The target is a MarR family transcriptional regulator from Pseudomonadota.

Target sequence: MTESVTFPKGDLRRMLVVLAAIDSTPDATLVKVVARTGLAKKTVTDLIAQAGSQAMVKISKQGPVYAIEDWGPLLKKAGVRQLLKGAAAT

Starting nanobody, numbered sequentially along the chain: QVQLVESGGGLVQAGGSLRLSCAASGSISSIDVMGWYRQAPGKERELVAAIVIRTGRTYYADSVKGRFTISRDNAKNTVYLQMNSLKPEDTAVYYCAAFESGLLYNYWGQGTQVTVSS

Folding the sequences together gives this model.
């Protein structure tokens, strides 16, 4: 029996885009992540929380700056880039 | 093509212990991660413990660290969740989950109820 991933189905690609933006942005503040992703501020913060609760992605916030401390058991940094490349080729 | 069967849930007093089991069968060679989610009424499902099959590395939610232990019996394709020092807020349906590489496919058990009374 095959199912989609455990994340909200409409949000998987958006979650991965947010994580990639945090990883690739020097001093990744919420404003910068919003600008890079084009997603609403609330959507970005919700996706950060969901990455933690549903995939155990450890994201720190030092002052205003986000950083990924541990990608967790489900997401691989290189695999996230691969998934986003596939989605972009639609 | 992968079936997951949970067991071990039930009613327990606060401070008590339970051990959940999840037996995997079928086409399991592509499974990269197994774990336990829980869902309390009115809440989103959350990942509470996971184990990477190849390496044995374990992950825990902060709310259960030090109290819950995930383990795997390599020979039986079974993962366990030892739950100690249980609290009423641990009350939920617990789901076993298995994930293939690349997050393309995942598999779920039917869930087992854990109820912790005060």
């Amino acid at each position: 029996m095959t199912e989609s991933v455990t994340f909200p189905k409409g949000d998987l690609r958006r979650m991965l885009v947010v994580l990639a933006a945090i990883d690739s942005t020097p001093d990744a503040t919420l404003v910068k992540v919003v600008a890079r992703t084009g997603l609403a501020k609330k959507t970005v913060t919700d996706l950060i929380a969901q990455a933690g609760s549903q995939a155990m992605v450890k994201i720190s916030k030092q002052g205003p700056v986000y950083a990924i401390e541990d990608w967790g058991p489900l997401l691989k940094k290189a695999g996230v880039r691969q998934l986003l490349k596939g989605a972009a080729a639609t | 093509q992968v079936q997951l069967v949970e067991s071990g849930g039930g009613l327990v007093q606060a401070g008590g212990s339970l051990r959940l089991s999840c037996a995997a069968s079928g086409s399991i060679s592509s499974i990269d991660v197994m774990g336990w989610y829980r869902q309390a009424p009115g809440k989103e499902r959350e990942l509470v413990a996971a184990i990477v099959i190849r390496t044995g590395r374990t992950y825990y939610a902060d709310s259960v660290k030090g109290r819950f232990t995930i383990s795997r019996d390599n020979a039986k394709n079974t993962v366990y969740l030892q739950m100690n020092s249980l609290k009423p807020e641990d009350t939920a349906v617990y789901y076993c989950a298995a994930f293939e590489s690349g997050l393309l496919y995942n598999y779920w058990g039917q869930g087992t109820q854990v109820t912790v009374s005060s």

All structures and binding effects described here are computational predictions, not experimental measurements.

## Variant 1

The Y59->D, Y107->H variant was predicted to bind less tightly than its parent, the best design so far (here the starting nanobody). In the parent, Y59 of CDR2 lay against the target's M56, G72 and P73, while Y107 of CDR3 only grazed the target's T2. The variant had no reliable pose, so its contacts were unknown. A small, charged aspartate would plausibly cover that nonpolar patch poorly.

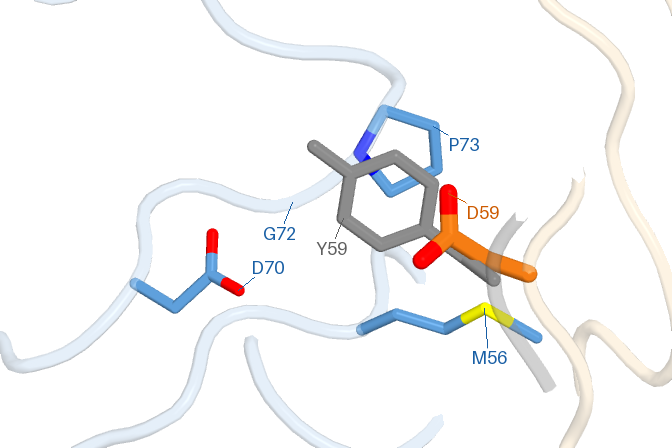
Y59->D near target M56, D70, G72 and P73, with the old side chain gray, the new one orange and target residues blue. The close-ups each come from a single predicted structure, whose polar contacts are dashed; some don't hold up in repeat predictions, and the text doesn't count them.

## Variant 2

When R57->Y and Y107->R were introduced, predicted binding weakened sharply. R57 in CDR2 had formed a salt bridge with the target's D70, which a neutral tyrosine cannot do, and the arginine put a charge where Y107 had brushed the target's T2. No dependable pose emerged, and either mutation could have been responsible.

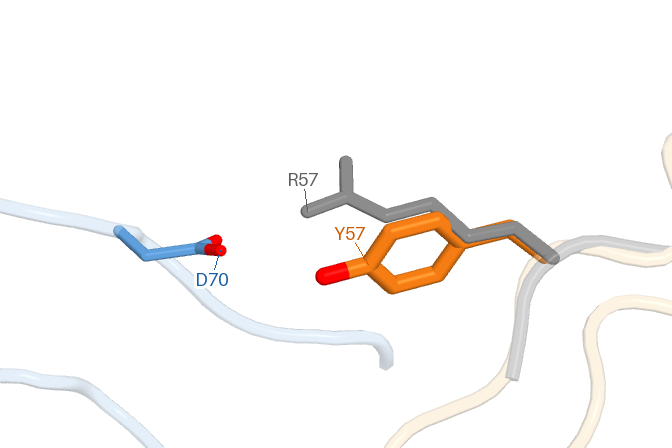
R57->Y near target D70, with the variant laid onto the parent's pose.

## Variant 3

For Y59->L with L103->P, expected binding was far weaker than the parent's. L103 in CDR3 had rested on the target's L74 and L75. Proline has less reach and constrains the backbone, while leucine at 59 is hydrophobic but lacks tyrosine's flat face. Both are possible explanations, though the variant could not be placed confidently on the target.

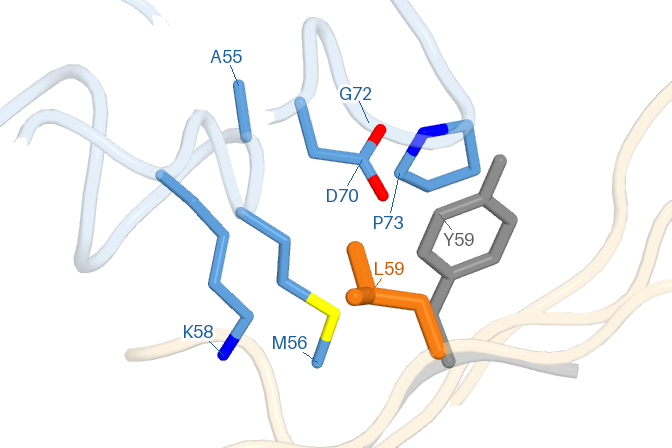
Y59->L near target M56, G72 and P73, with the variant laid onto the parent's pose.

## Variant 4

Together, Y59->Q and Y107->Q greatly reduced predicted binding. Both traded an aromatic ring for a flexible, polar amide, and the pose became uncertain. Since Y59 had covered the target's M56, G72 and P73 and Y107 had hardly touched anything, position 59 was the likelier cause.

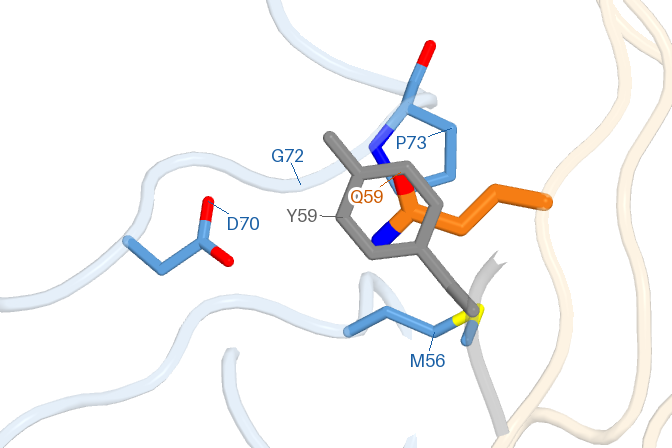
Y59->Q near target M56, D70, G72 and P73.

## Variant 5

Modelling suggested that V52->S, R57->Y and Y59->L together loosened binding considerably. All three lay in CDR2, where V52 had grazed the target's P73, R57 had paired with its D70 and Y59 had covered the patch around its G72. No trustworthy pose remained. Removing a charge and nonpolar surface from one loop may have been too much at once.

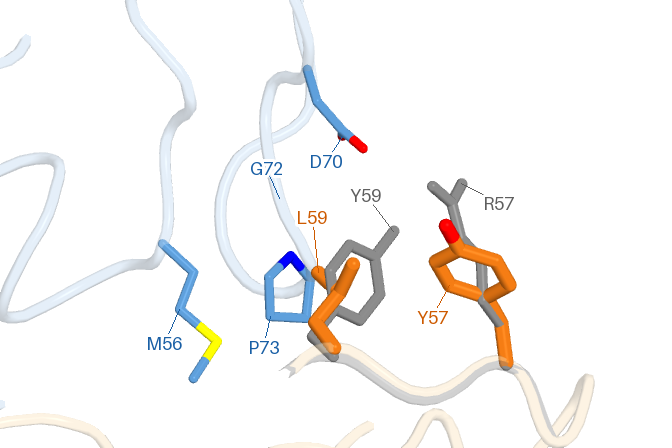
Y59->L and R57->Y near target M56, D70, G72 and P73, with the variant laid onto the parent's pose.

## Variant 6

In predicted binding, Y59->F with Y107->H left the nanobody on par with the parent, which was retained. F59 sat on the target's M56, G72 and P73 just as tyrosine had, suggesting that the ring mattered and the hydroxyl was dispensable. H107 made no lasting contact. Its tolerance here pointed to Y59->D as the likelier problem in variant 1.

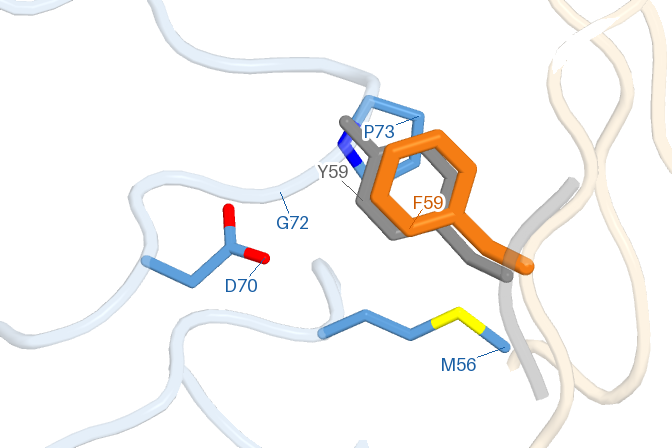
Y59->F near target M56, D70, G72 and P73.

## Variant 7

The R57->I, L103->N, Y105->G variant was predicted to bind much less tightly than the parent. It gave up the charge that had paired with the target's D70, the leucine that had met its L74 and L75, and the CDR3 ring that had lain on its T2. Glycine may also have made the loop floppier. With no credible pose, these effects could not be separated.

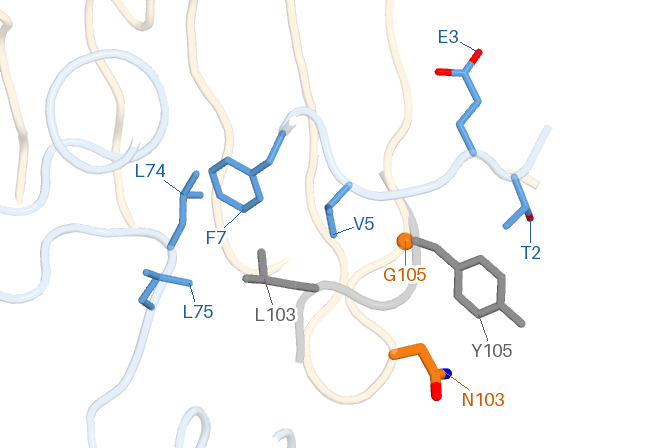
L103->N and Y105->G near target T2, V5, L74 and L75, with the variant laid onto the parent's pose.

## Variant 8

With V52->T and Y105->P introduced, modelled binding fell steeply. Threonine resembles valine in shape, and V52 had only skimmed the target's P73. Proline was the more drastic change, removing the ring that had met the target's T2 and restricting the CDR3 backbone. A distorted loop is therefore plausible, but there was no reliable pose to check.

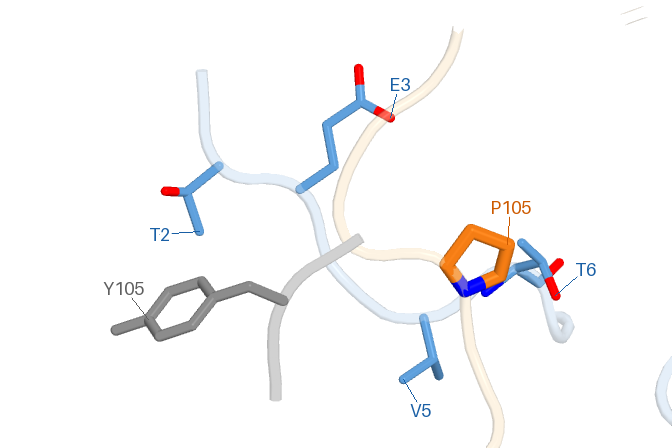
Y105->P near target T2, E3, V5 and T6, with the variant laid onto the parent's pose.

## Variant 9

For V52->M, Y105->T and N106->S, expected binding was weaker than the parent's. Y105 and N106 of CDR3 had rested on T2 and V5, near the target's N terminus, and both replacements were smaller. Methionine meanwhile lengthened the side chain beside the target's P73. The placement was uncertain, leaving lost packing and crowding both possible.

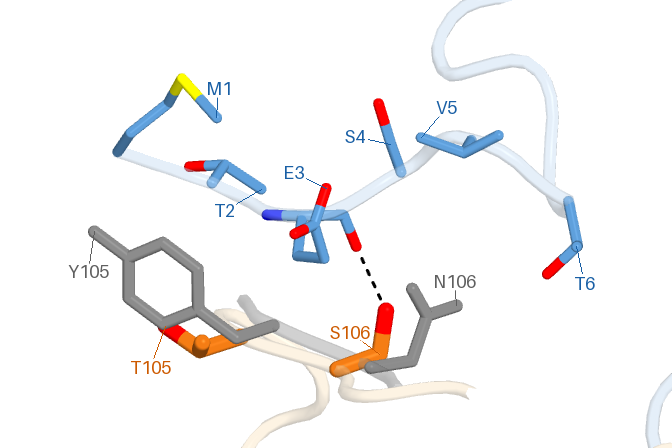
N106->S and Y105->T near target residues M1 to T6.

## Variant 10

The combined effect of Y59->W and N106->I was to reduce predicted binding. Tryptophan kept an aromatic face for the target's M56, G72 and P73, but its larger ring system may not have fitted where tyrosine and phenylalanine did. Isoleucine put a branched side chain where N106 had met the target's V5. The model settled on no clear pose, and neither mutation could be singled out.

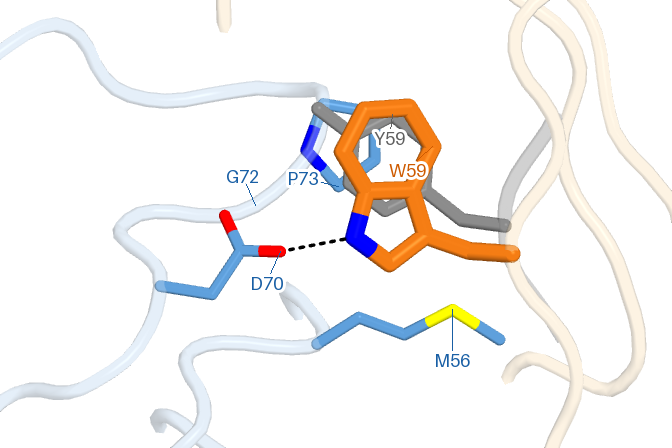
Y59->W near target M56, D70, G72 and P73.

## Variant 11

The model suggested that F99->Y, L103->Y and N106->T, all in CDR3, loosened binding. F99 and L103 had shared the target's L74, with L103 also reaching its L75 and N106 its V5. The tyrosines brought hydroxyl groups and extra bulk to a greasy surface, which may have been unfavorable, although no firm pose was available to show it.

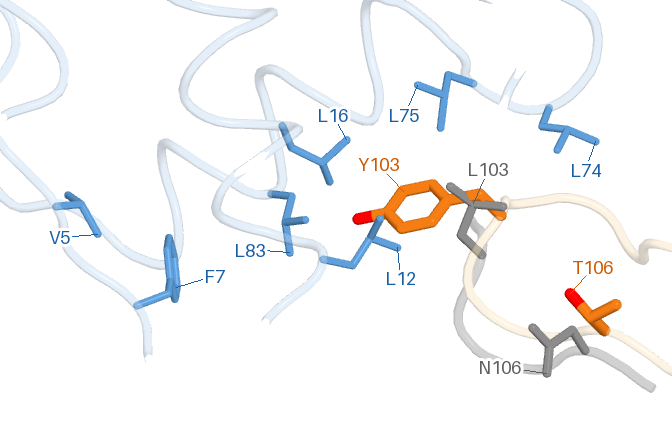
L103->Y and N106->T near target V5, F7, L74 and L75.

## Variant 12

R57->G with Y59->W presumably made the nanobody a far poorer binder than the parent. Glycine left nothing to pair with the target's D70, and tryptophan again enlarged the ring that had sat on its M56, G72 and P73. The pose was unresolved. The predicted loss exceeded that of variant 10, but the accompanying mutation differed, so its source was unclear.

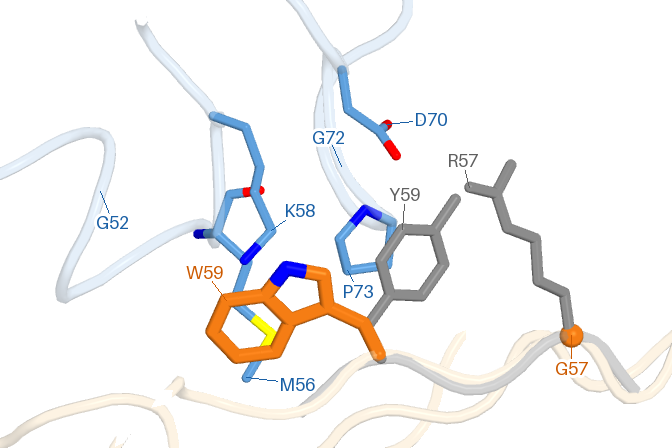
Y59->W and R57->G near target M56, D70, G72 and P73, with the variant laid onto the parent's pose.

## Variant 13

The F99->L, Y107->H variant was predicted to bind less tightly than the parent, and it lacked a convincing pose. Y107->H had been tolerated in variant 6, so suspicion fell on position 99. Leucine is hydrophobic too, but it may not have reproduced the broad contact of phenylalanine with the target's L74.

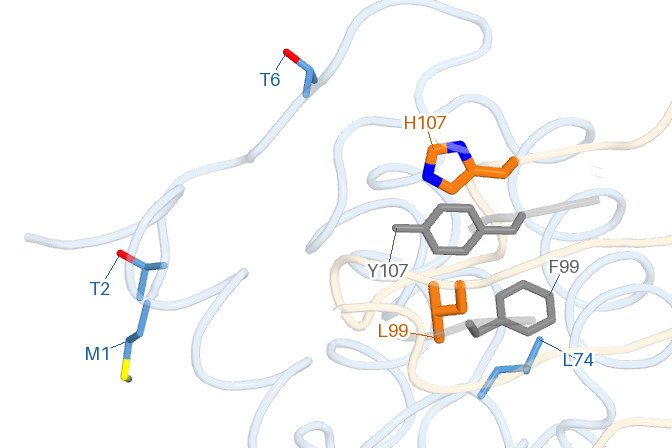
F99->L and Y107->H near target M1, T2, T6 and L74.

## Variant 14

When T55->S and R57->K were introduced into CDR2, predicted binding improved, and this variant became the parent. Neither threonine nor serine at 55 held a steady contact. K57 kept the positive charge but only grazed the target's D70, so the salt bridge was apparently not essential.

Elsewhere, the nanobody's N106 gained a hydrogen bond to the backbone of target T6. Its W108 packed on target V5 and hydrogen-bonded to that residue's backbone, while its L103 lost contact with target L74. The gain may have come from this rearrangement, which could not be assigned to either mutation.

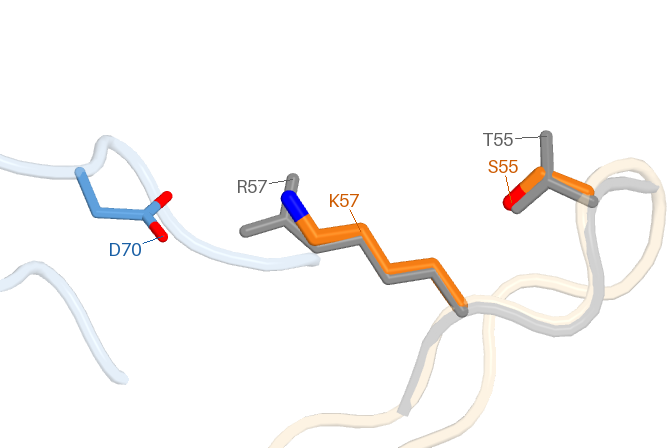
R57->K and T55->S near target D70.

## Variant 15

For S30->R in CDR1 with Y105->R in CDR3, expected binding was stronger than the parent's, and both were carried forward. Y105 no longer touched the target steadily in this parent, and neither did S30 or either new arginine. The nanobody's N106 even lost its hydrogen bond to the backbone of target T6. The contacts did not explain the improvement.

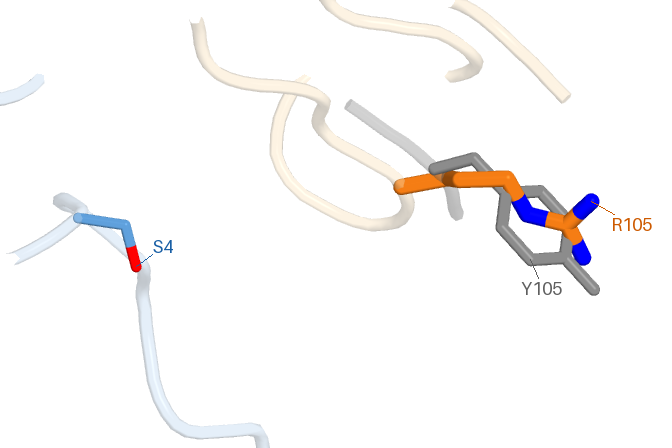
Y105->R near target S4.

## Variant 16

Together, I53->L, S101->R and N106->M boosted predicted binding, giving the next parent. Position 53 of CDR2 stayed off the target. In CDR3, S101 had made no steady contact, whereas R101 hydrogen-bonded to the backbone of target P73 and packed on target K76, despite their like charges. Arginine's long side chain can offer both a nonpolar stem and a hydrogen-bonding tip.

M106 traded asparagine's remaining hydrogen bond with target T6 for packing on target F7, a natural partner for methionine. The nanobody's V52 also settled onto target P73, while its L103 left target L75. The new contacts plausibly outweighed the losses, though no mutation was tested alone.

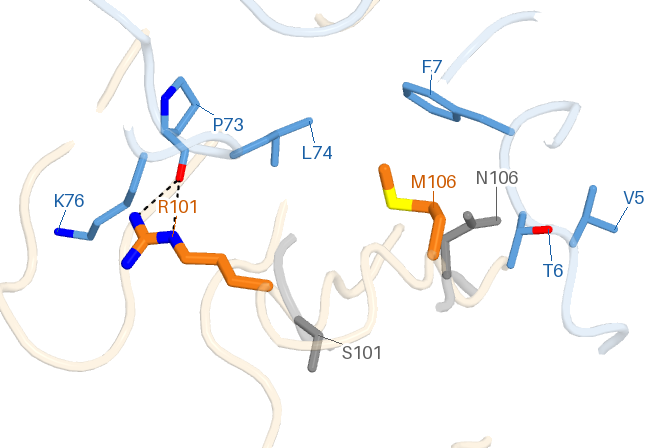
N106->M and S101->R near target T6, F7, P73 and K76.

## Variant 17

Modelling suggested that Y59->W with F99->I loosened binding severely. This variant altered both the ring on the target's M56, G72 and P73 and the ring on its L74, and no reliable pose was found. As with earlier substitutions at these positions, hydrophobicity alone seemed insufficient, and shape probably mattered too.

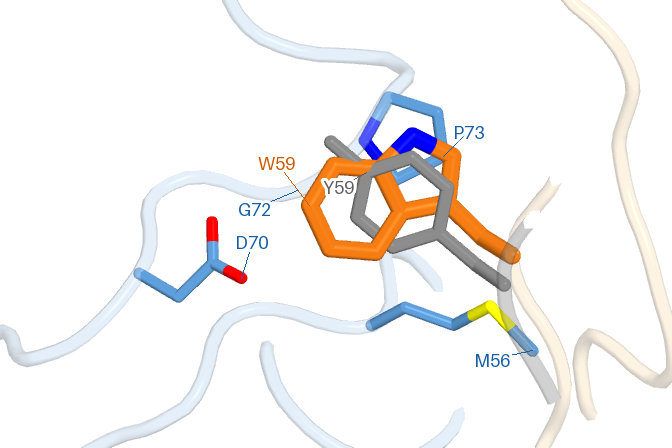
Y59->W near target M56, D70, G72 and P73.

## Variant 18

In predicted binding, D32->N with V52->E was on par with the parent, and the pair was not adopted. Position 32 in CDR1 made no steady contact before or after. E52 exchanged valine's packing on target P73 for a salt bridge with target K76, and the nanobody's Y59 lost contact with target M56. The new charge pair may simply have offset the lost packing.

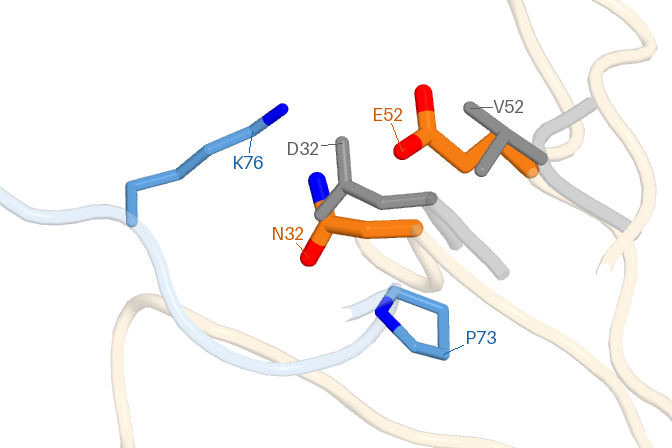
V52->E and D32->N near target P73 and K76.

## Variant 19

The D32->N, G102->A variant was predicted to bind more tightly than the parent, and both mutations were kept. N32 again stayed clear of the target. In CDR3, G102 had made no steady contact, and A102 just brushed the target's L83. The pose shifted, and the nanobody's L104 gained packing on target L16.

Alanine restricts a backbone more than glycine does, so it may have steadied the loop against these helical leucines. D32->N had brought no net gain in variant 18, which hinted at G102->A as the cause without isolating it.

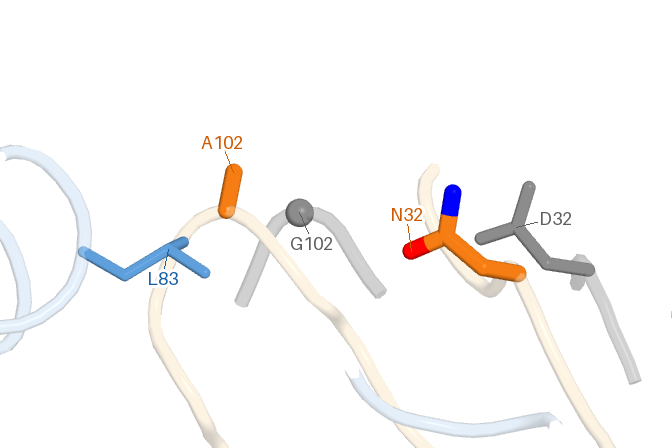
G102->A and D32->N near target L83.

## The resulting design

Variant 19 was the best design overall, with far stronger predicted binding than the start and a moderately confident modelled interface. It carried S30->R, D32->N, I53->L, T55->S, R57->K, S101->R, G102->A, Y105->R and N106->M.

Final sequence: QVQLVESGGGLVQAGGSLRLSCAASGSISRINVMGWYRQAPGKERELVAAIVLRSGKTYYADSVKGRFTISRDNAKNTVYLQMNSLKPEDTAVYYCAAFERALLRMYWGQGTQVTVSS

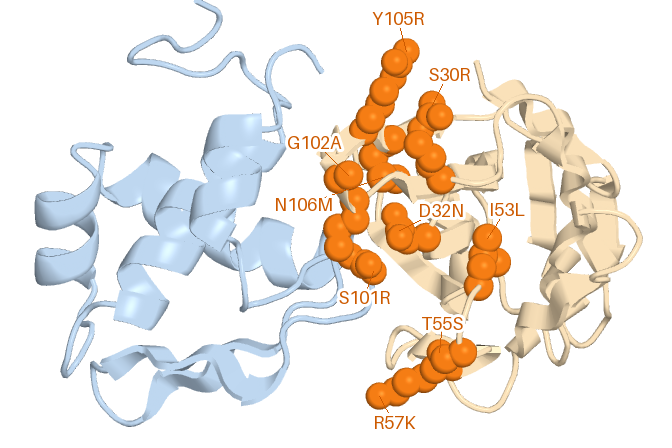
The whole final complex, with the target pale blue, the nanobody pale orange and side chains that differ from the start shown as orange spheres.

## What this target wants

The predictions favored nonpolar cover for the target's M56 and its G72 to L74 loop. The nanobody's V33, A50 and V52 met target P73, with V33 also on target L74. Position 59 appeared to need tyrosine or phenylalanine, and position 99 phenylalanine, which finally lay on target L12 and L74. Every other replacement tried at those two positions came with weaker predicted binding, always alongside other mutations.

In CDR3, the favored design had a long hydrogen-bond donor, R101, reaching the backbone of target P73 and L74. It also had alanine at 102 and a hydrophobic L104 against the target's helical L12, R13, L16 and L83. The framework contributed as well: Y37 and E44 hydrogen-bonded to target Q54, and L47 bonded backbone to backbone with target S53 while packing on target Q54, A55 and M56. These framework residues were never varied.

Salt bridges seemed less decisive, since the one to target D70 faded as predicted binding improved and one to target K76 brought no net gain. Contacts with the target's N-terminal residues came and went. The predictions argued mainly against reshaping the rings at 59 and 99 and, more tentatively, against proline in CDR3 or an uncharged residue at 57.